The target was a head-tail adaptor protein, or possibly one domain of it. Its binding site lay across several strands and the adjoining loops, and the starting binder was a helical miniprotein of 67 residues.

Target sequence: MGLVEQVYSAAANAGLTVRCRWFPAGGGAAQTRQVGFTAPDDTALDGLTLNTDYAITYPASVFVGLAVRDTVNVSGVTYQVRDVRALGDGTEMRAKLTRL

Starting binder: SRSEEAARRLSEFVKRYLEEGESEIDYDLIDEYARAMSPEDIRELIREFPGAEEFQEVMREFLAAMQ

In silico complex, binder last:
Amino acid sequence: MGLVEQVYSAAANAGLTVRCRWFPAGGGAAQTRQVGFTAPDDTALDGLTLNTDYAITYPASVFVGLAVRDTVNVSGVTYQVRDVRALGDGTEMRAKLTRL
Amino acid sequence: SRSEEAARRLSEFVKRYLEEGESEIDYDLIDEYARAMSPEDIRELIREFPGAEEFQEVMREFLAAMQ
């Protein structure tokens, strides 16, 4: 288990992650994992609000193959994946979501 | 059919889950079988277990993804 996976494991144990289910487009089993989740900030703080998207973050070893237009469910709410990018040295991913 | 077999497997799980005082839901088991189910079989499974609220919510997530 790599460092990023250990961080996510510790975060899940501390209650800092949420349950996310991915439905792979090619069919096959769904996958449920603990992920980081951010929602858009609808509060203006003198133009300092920078979070305009729903997003999940997760280890790159998780949800391998998750792609734009895939469906995910986060804590009972269904989203479509809009964008996927690797963060840092490529061991962590961020996917932007649109609420359906 | 694959849908009926998956429904049978999940029904067996839910029965044990309810017997054990609503212990931890096995999301890997649900993830494996529920995608093989037809929407009609999912709705029937939800109706079969009206007291299993968390299970029902997970099954509704699969219905929503099939839309």

None of these binders was made or assayed, and all structures and outcomes were computed. The target's strands presented Arg19, Arg21, Phe23, Thr32 and Asn73, with a loop around Gly28 to Ala30 alongside. The binder faced them with its second and fourth helices. Each step made replacements in the best binder so far, the incumbent, and was judged against it.

The first step was Asp31Glu + Glu54Asp + Phe62Leu + Ala65Val. Asp31 had formed a salt bridge with target Arg21 and hydrogen-bonded to target Ala30 and Thr32, while Glu54 grazed target Arg19. Phe62 lay against the target's Arg21, Phe23 and Ala30, and Ala65 against its Phe23. Compared with the incumbent, the variant produced much looser predicted binding, with no reliable placement on the target. Even conservative replacements alter reach and shape, but none could be blamed individually.

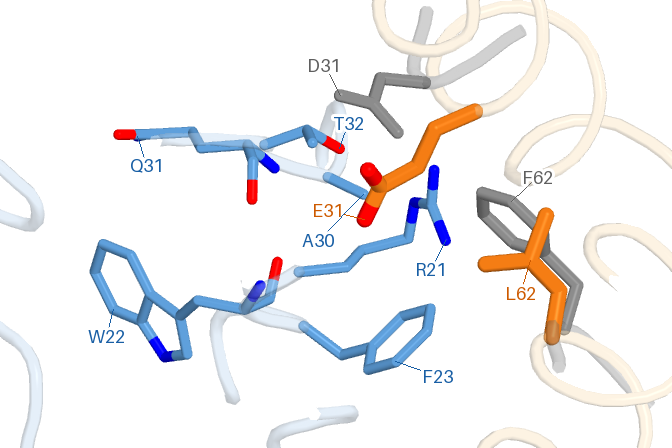
Asp31Glu and Phe62Leu overlaid on the earlier pose near target Arg21, Phe23, Ala30 and Thr32, with old side chains gray, new ones orange and target residues blue. Each close-up shows one of several predicted models, with close polar atoms joined by dashes; some don't hold up in repeat predictions, and the text doesn't count them.

The second step tried Phe62Val alone, removing the ring that rested on target Arg21, Phe23 and Ala30. Under this replacement, computed binding was far worse, and no convincing complex emerged. In this setting, valine was probably too short to cover the same surface.

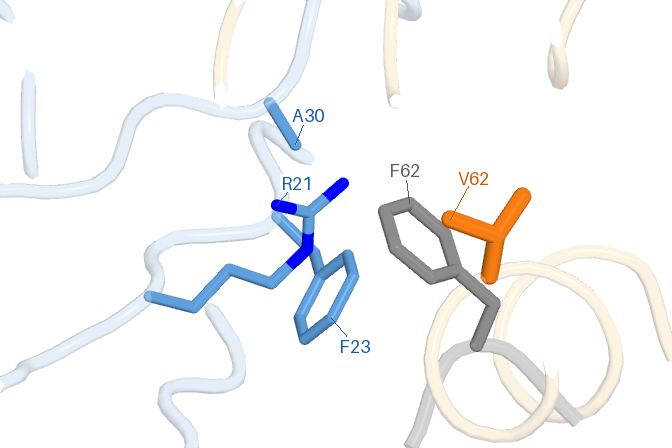
Phe62Val beside target Arg21, Phe23 and Ala30.

Next came Glu54Ser, at a residue that only brushed target Arg19. Its consequence was a steep fall in predicted binding, with the binder's position left uncertain. So faint a contact hardly explained this, although attraction between glutamate and arginine can act without close packing.

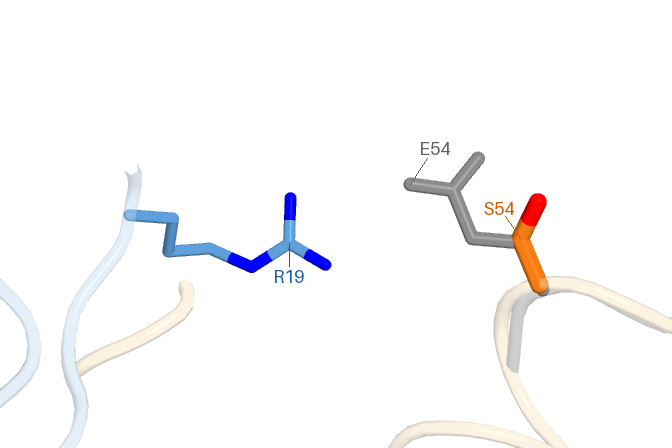
Glu54Ser overlaid on the earlier pose near target Arg19.

Tyr27Trp replaced a tyrosine that hydrogen-bonded to target Arg19 and lay against it and target Thr32. This produced much looser modelled binding than the incumbent's, without a dependable pose. Tryptophan is bulkier and lacks the hydroxyl, and either difference might have mattered.

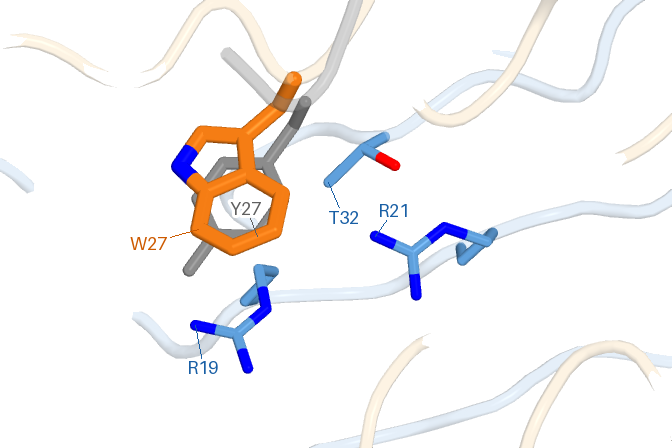
Tyr27Trp overlaid on the earlier pose near target Arg19, Arg21 and Thr32.

The fifth step was Arg35Val + Gln56Val + Val58Ala. Arg35 had stretched over target Phe23, Gly27 and Ala30, hydrogen-bonding to the backbone of target Pro24 and Gly28. Gln56 had no lasting contact, and Val58 skimmed target Arg21. Under these replacements, predicted binding was essentially unaffected, and the incumbent stayed. Val35 settled against target Ala29, while salt bridges appeared from binder Asp28 to target Arg33 and from binder Glu57 to target Arg19. These may have offset the arginine's lost contacts.

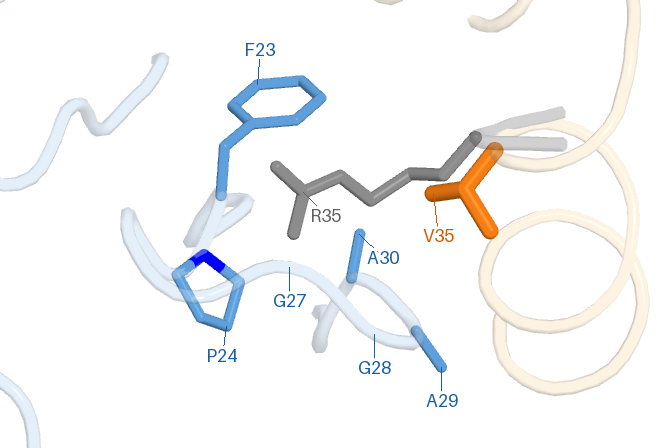
Arg35Val beside target Phe23, Pro24 and Gly27 to Ala30.

Glu44Ala + Val58Ala + Phe62Val followed. Glu44, in the third helix, had no steady partner, Val58 lay at the edge of target Arg21, and Phe62 covered target Arg21, Phe23 and Ala30. Computed binding worsened greatly, and no trustworthy pose remained. The added alanines evidently did not make up for the missing ring.

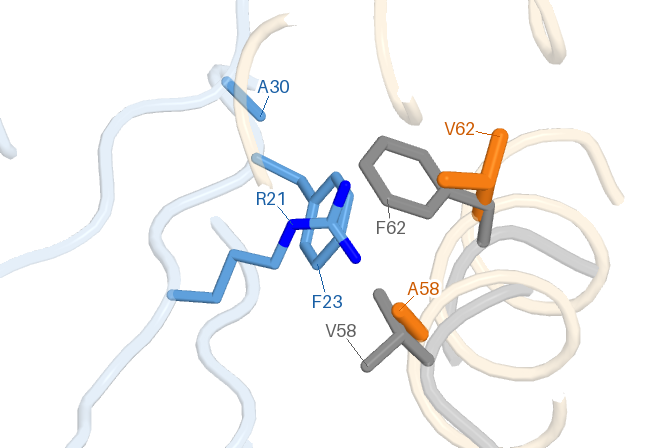
Phe62Val and Val58Ala near target Arg21, Phe23 and Ala30.

The seventh step combined Glu32Lys + Arg35Lys + Phe62Trp + Ala64Arg. Glu32 and Ala64 had lightly touched target Ala29 and Thr78, respectively, while Arg35 and Phe62 shared target Phe23 and Ala30. The combination produced far looser predicted binding and could not be placed with confidence. Added positive charge facing an arginine-rich site was one plausible cause, and the larger ring another.

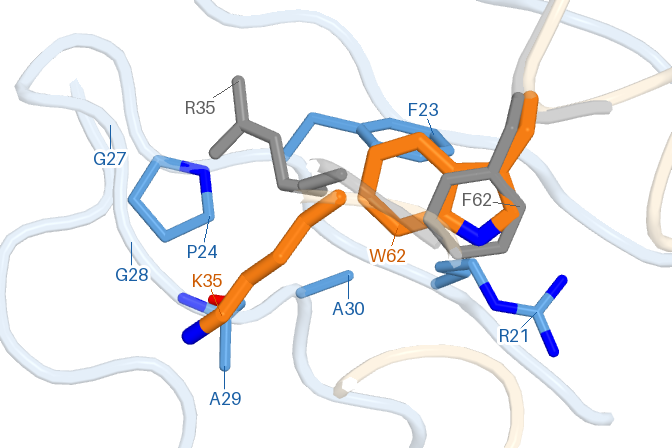
Arg35Lys and Phe62Trp overlaid on the earlier pose near target Arg21, Phe23 and Ala30.

Gly21Pro + Arg35Val + Glu61Gln altered a binder loop residue with no steady contact, the arginine lying along the target's loop, and a glutamate that paired with target Arg21 and touched target Asn73. Under this set, modelled binding was worse. Val35 again met target Ala29, binder Asp28 paired with target Arg33, and Gln61 hydrogen-bonded to target Arg21 and Asn73. Proline may have strained the binder's loop, or the lost salt bridge may have mattered, but the step could not separate them.

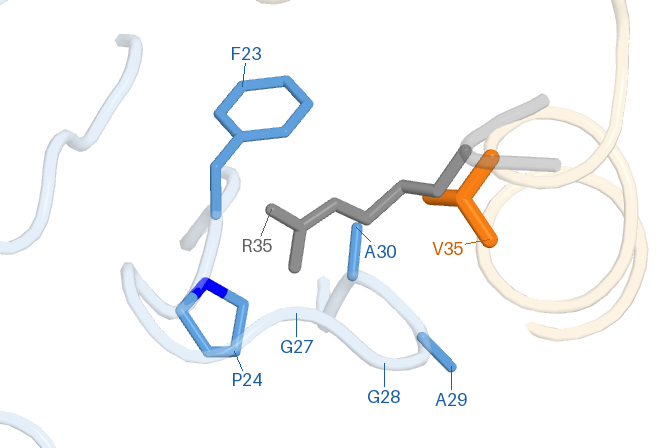
Arg35Val near target Phe23, Gly28, Ala29 and Ala30.

The ninth step was Arg35Val + Glu44Ala + Val58Ala + Phe62Val. It removed both large side chains lying on target Phe23 and Ala30, trimmed the valine that grazed target Arg21, and neutralized a glutamate without a partner. Predicted binding improved, and this variant became the incumbent.

Val35 rested on target Gly28 and Ala29, the backbone of Ala58 hydrogen-bonded to target Arg21, and Val62 only skimmed target Arg21 and Phe23. Binder Tyr27 gained contact with target Arg21 and binder Asp28 paired with target Arg33, although binder Asp31 lost its backbone hydrogen bond to target Ala30 and its contact with target Gln31. The sole difference from the sixth step was Arg35Val, which therefore rescued the other replacements. Shrinking positions 35 and 62 together may have let the helices settle in a way that the long arginine had prevented.

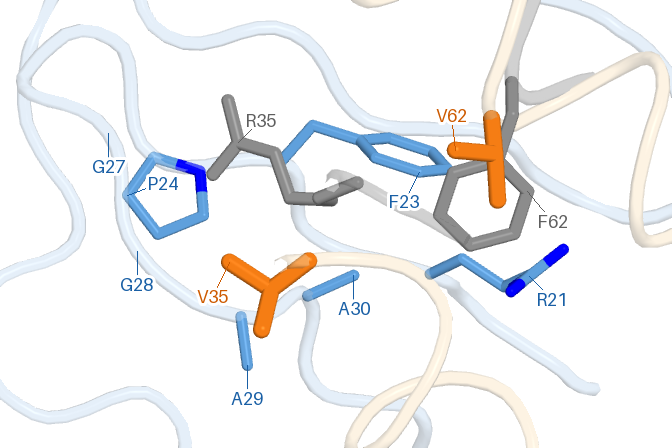
Arg35Val and Phe62Val near target Arg21, Phe23, Gly28 and Ala29.

Tyr27Ala + Glu54Asp + Ala58Ile + Glu61Pro came next. Tyr27 had lain on target Arg19, Arg21 and Thr32, Glu54 had brushed target Arg19, and Ala58 and Glu61 had both engaged target Arg21. Against the new incumbent, this produced much looser computed binding and no credible complex. Losing the ring, crowding position 58 and putting proline into a helix could each have contributed.

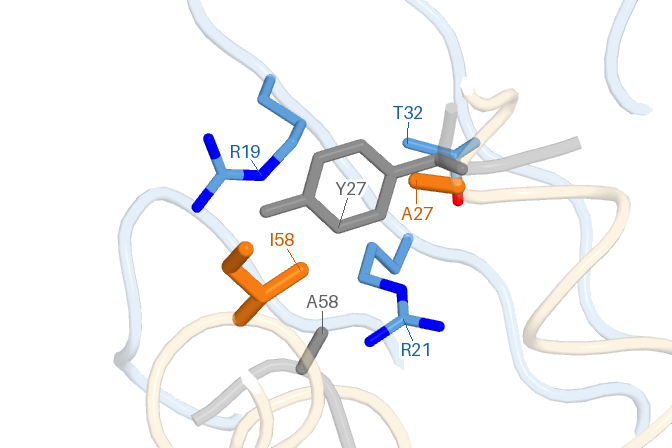
Tyr27Ala and Ala58Ile overlaid on the earlier pose near target Arg19, Arg21 and Thr32.

The eleventh step was Glu19Arg + Glu22Gly + Glu61Gln. Of these binder glutamates, only Glu61 had steady contacts, a salt bridge to target Arg21 and packing against target Asn73. Under these replacements, predicted binding was better, and all were carried forward. Gln61 hydrogen-bonded to target Arg21 and Asn73 and also lay against target Phe23. An amide both donates and accepts hydrogen bonds, which may have suited this mixed patch. However, it had also appeared in the poorer eighth variant, so the two replacements away from the interface might have shared the credit. In this incumbent, binder Glu54 formed a salt bridge with target Arg19, and binder Tyr27 kept its packing but not its hydrogen bond.

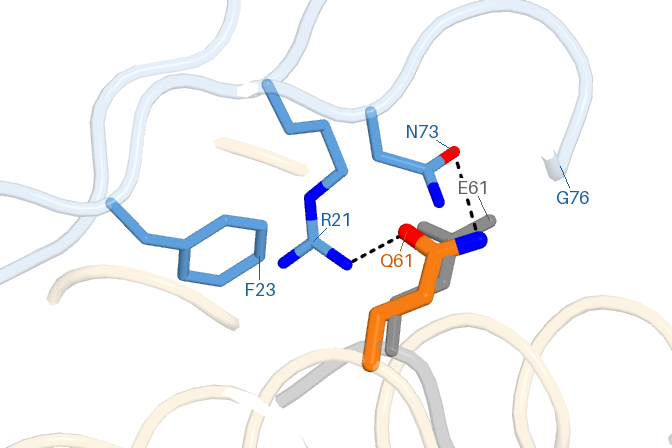
Glu61Gln beside target Arg21, Phe23, Asn73 and Gly76.

Glu20Arg reversed a charge in the binder's first helix, at a residue with no steady target contact. As a consequence, modelled binding worsened, and the replacement was dropped. The arginine also found no partner, while binder Asp31 lost its hydrogen bond to the backbone of target Thr32. The effect was presumably indirect.

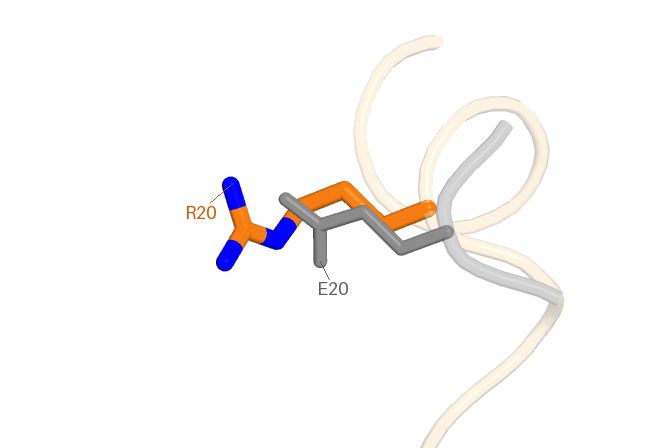
Glu20Arg, with no target residue near enough to be drawn.

The thirteenth step was Tyr27Trp + Val35Ala + Glu54Asp + Ala58Ser. Tyr27 had covered target Arg19, Arg21 and Thr32, Val35 had met the target's loop, Glu54 had paired with target Arg19, and Ala58 had bonded to target Arg21. The set produced far looser predicted binding, with no settled pose. Tryptophan, already costly alone, was one suspect, and the shorter reach of aspartate another.

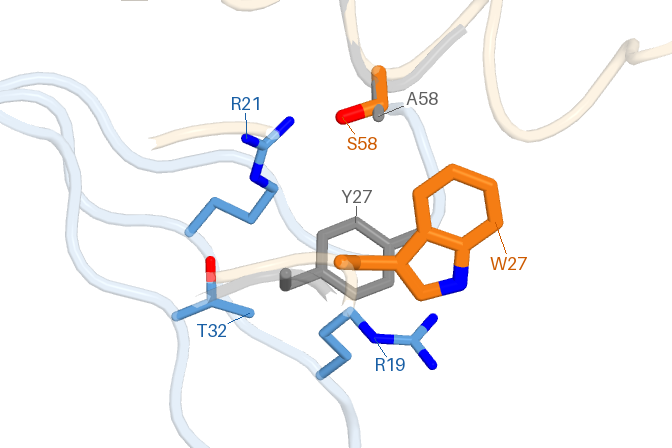
Tyr27Trp and Ala58Ser overlaid on the earlier pose near target Arg19, Arg21 and Thr32.

Ile30His + Glu54Ser + Gln61Tyr changed a residue that grazed target Arg21, the partner of target Arg19, and the amide linking target Arg21 and Asn73. Under these replacements, computed binding was much worse and the pose unreliable. Serine could not preserve the salt bridge, which may have been enough whatever the new rings did.

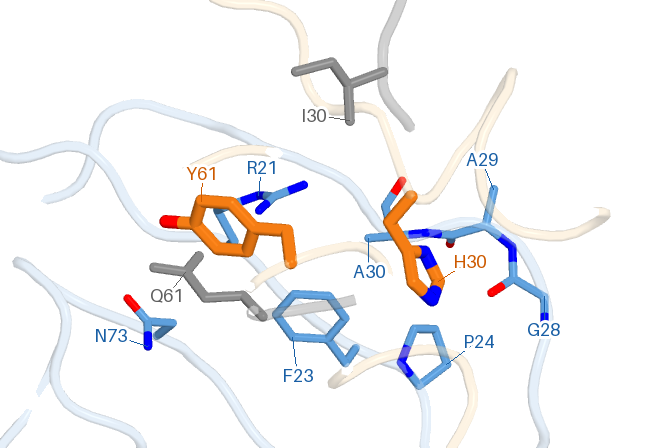
Gln61Tyr and Ile30His overlaid on the earlier pose near target Arg21, Phe23 and Asn73.

The fifteenth step, Tyr27Gln + Glu54Gln + Gln61His, altered both residues holding target Arg19 and the one hydrogen-bonded to target Arg21 and Asn73. Predicted binding fell sharply, leaving no clear placement. Glutamine kept the length of Glu54 without its charge, which hinted that charge mattered, though the other replacements clouded that reading.

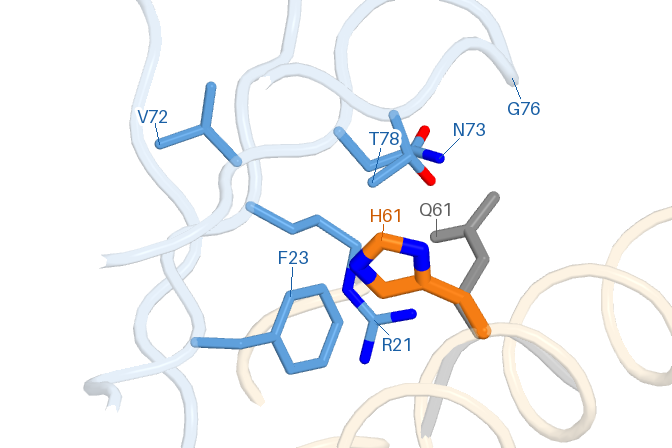
Gln61His overlaid on the earlier pose near target Arg21, Phe23 and Asn73.

Asp28Asn + Asp31Glu + Ala58Gly followed. Asp28 had paired with target Arg33, Asp31 had bridged target Arg21 and Thr32, and the backbone of Ala58 had bonded to target Arg21. This produced much looser modelled binding than the incumbent's, and no believable complex. A longer acid at position 31 may have upset the hydrogen-bond geometry, but the lost charge and the helix-loosening glycine were also candidates.

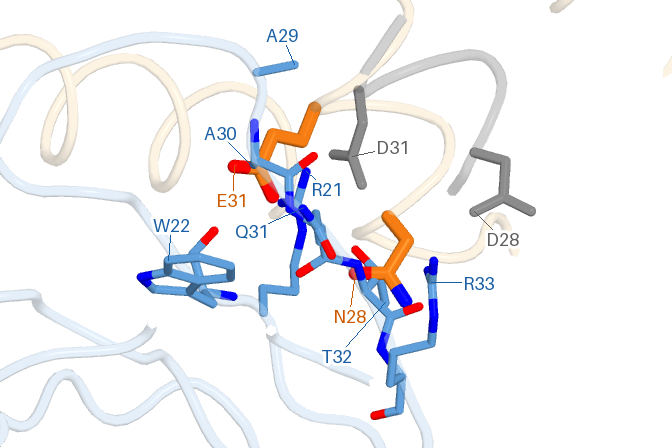
Asp31Glu and Asp28Asn overlaid on the earlier pose near target Arg21, Thr32 and Arg33.

Asp41Glu lengthened an acid in the binder's third helix that had no lasting contact with the target. Under this replacement, predicted binding was better, and the variant became the incumbent. Glu41 likewise had no partner, and binder Asp28 lost its salt bridge to target Arg33, so the contacts did not explain the gain. Glutamate generally favors helices more than aspartate does and may have steadied the fold.

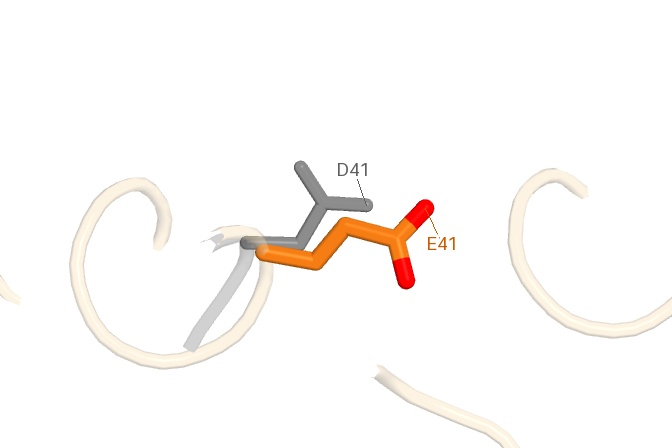
Asp41Glu, with no target residue within drawing range.

Glu54Tyr put an aromatic ring in place of the acid paired with target Arg19. The consequence was a large loss of computed binding, with no secure pose. Small serine and large tyrosine had now each fared badly alone, suggesting that the missing carboxylate mattered more than size.

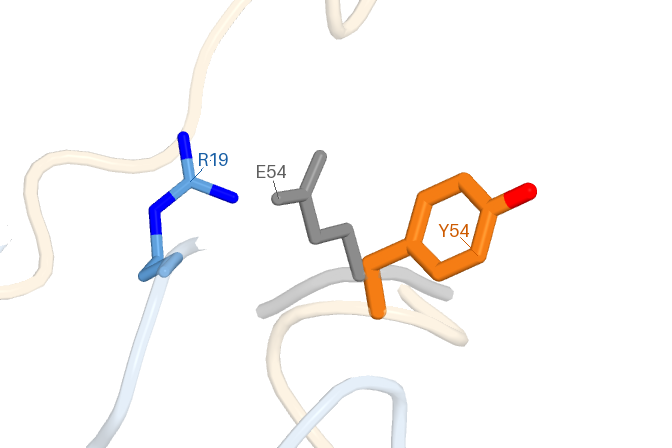
Glu54Tyr beside target Arg19.

Tyr27Phe removed only the hydroxyl from the ring lying on target Arg19, Arg21 and Thr32. Compared with the incumbent, it produced far looser predicted binding and an uncertain placement. The incumbent's contacts did not account for this, since its tyrosine showed only packing. The earlier hydrogen bond to target Arg19 nevertheless suggested that this spot favored a polar tip.

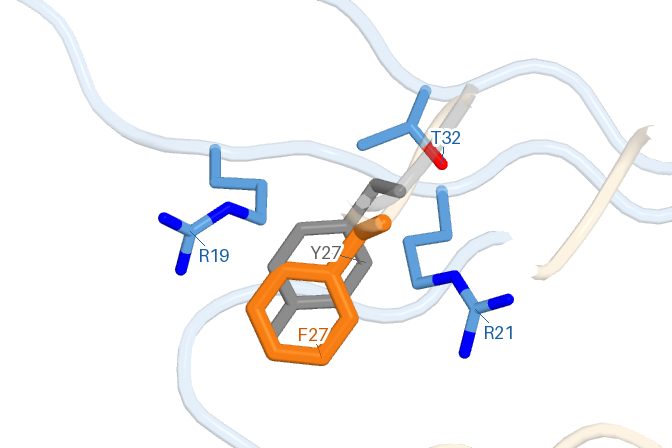
Tyr27Phe overlaid on the earlier pose near target Arg19, Arg21 and Thr32.

The best design was thus that of the seventeenth step, carrying Glu19Arg + Glu22Gly + Arg35Val + Asp41Glu + Glu44Ala + Val58Ala + Glu61Gln + Phe62Val. Its interface was modelled with confidence, and its predicted binding was far better than that of the starting binder.

Final binder: SRSEEAARRLSEFVKRYLREGGSEIDYDLIDEYAVAMSPEEIRALIREFPGAEEFQEAMRQVLAAMQ

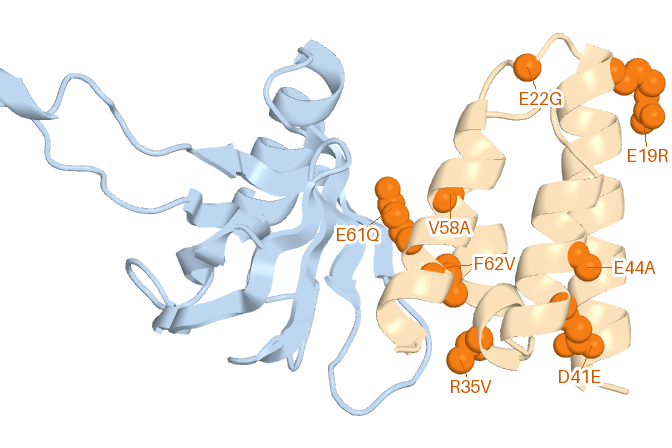
The final complex, with the target pale blue, the binder pale orange and side chains that differ from the start as orange spheres.

The predictions favored a binder built around the target's Arg19 and Arg21. Target Arg19 called for glutamate at binder position 54 and tyrosine at 27, where neither tryptophan nor phenylalanine served. Target Arg21 was met by aspartate at 31, which also hydrogen-bonded to target Thr32, by the backbone of alanine at 58, and by glutamine at 61, which reached target Asn73 and Phe23. The support for those three was less direct, because they were changed only in combination. Small nonpolar side chains completed the face, with valine at 35 against the target's loop and alanine at 65 on its Phe23. Valine at 62 was favored only in company with valine at 35. The predictions argued against removing the acid at 54, altering the ring at 27, shrinking position 62 on its own, and treating residues outside the interface, such as binder Glu20, as free to change.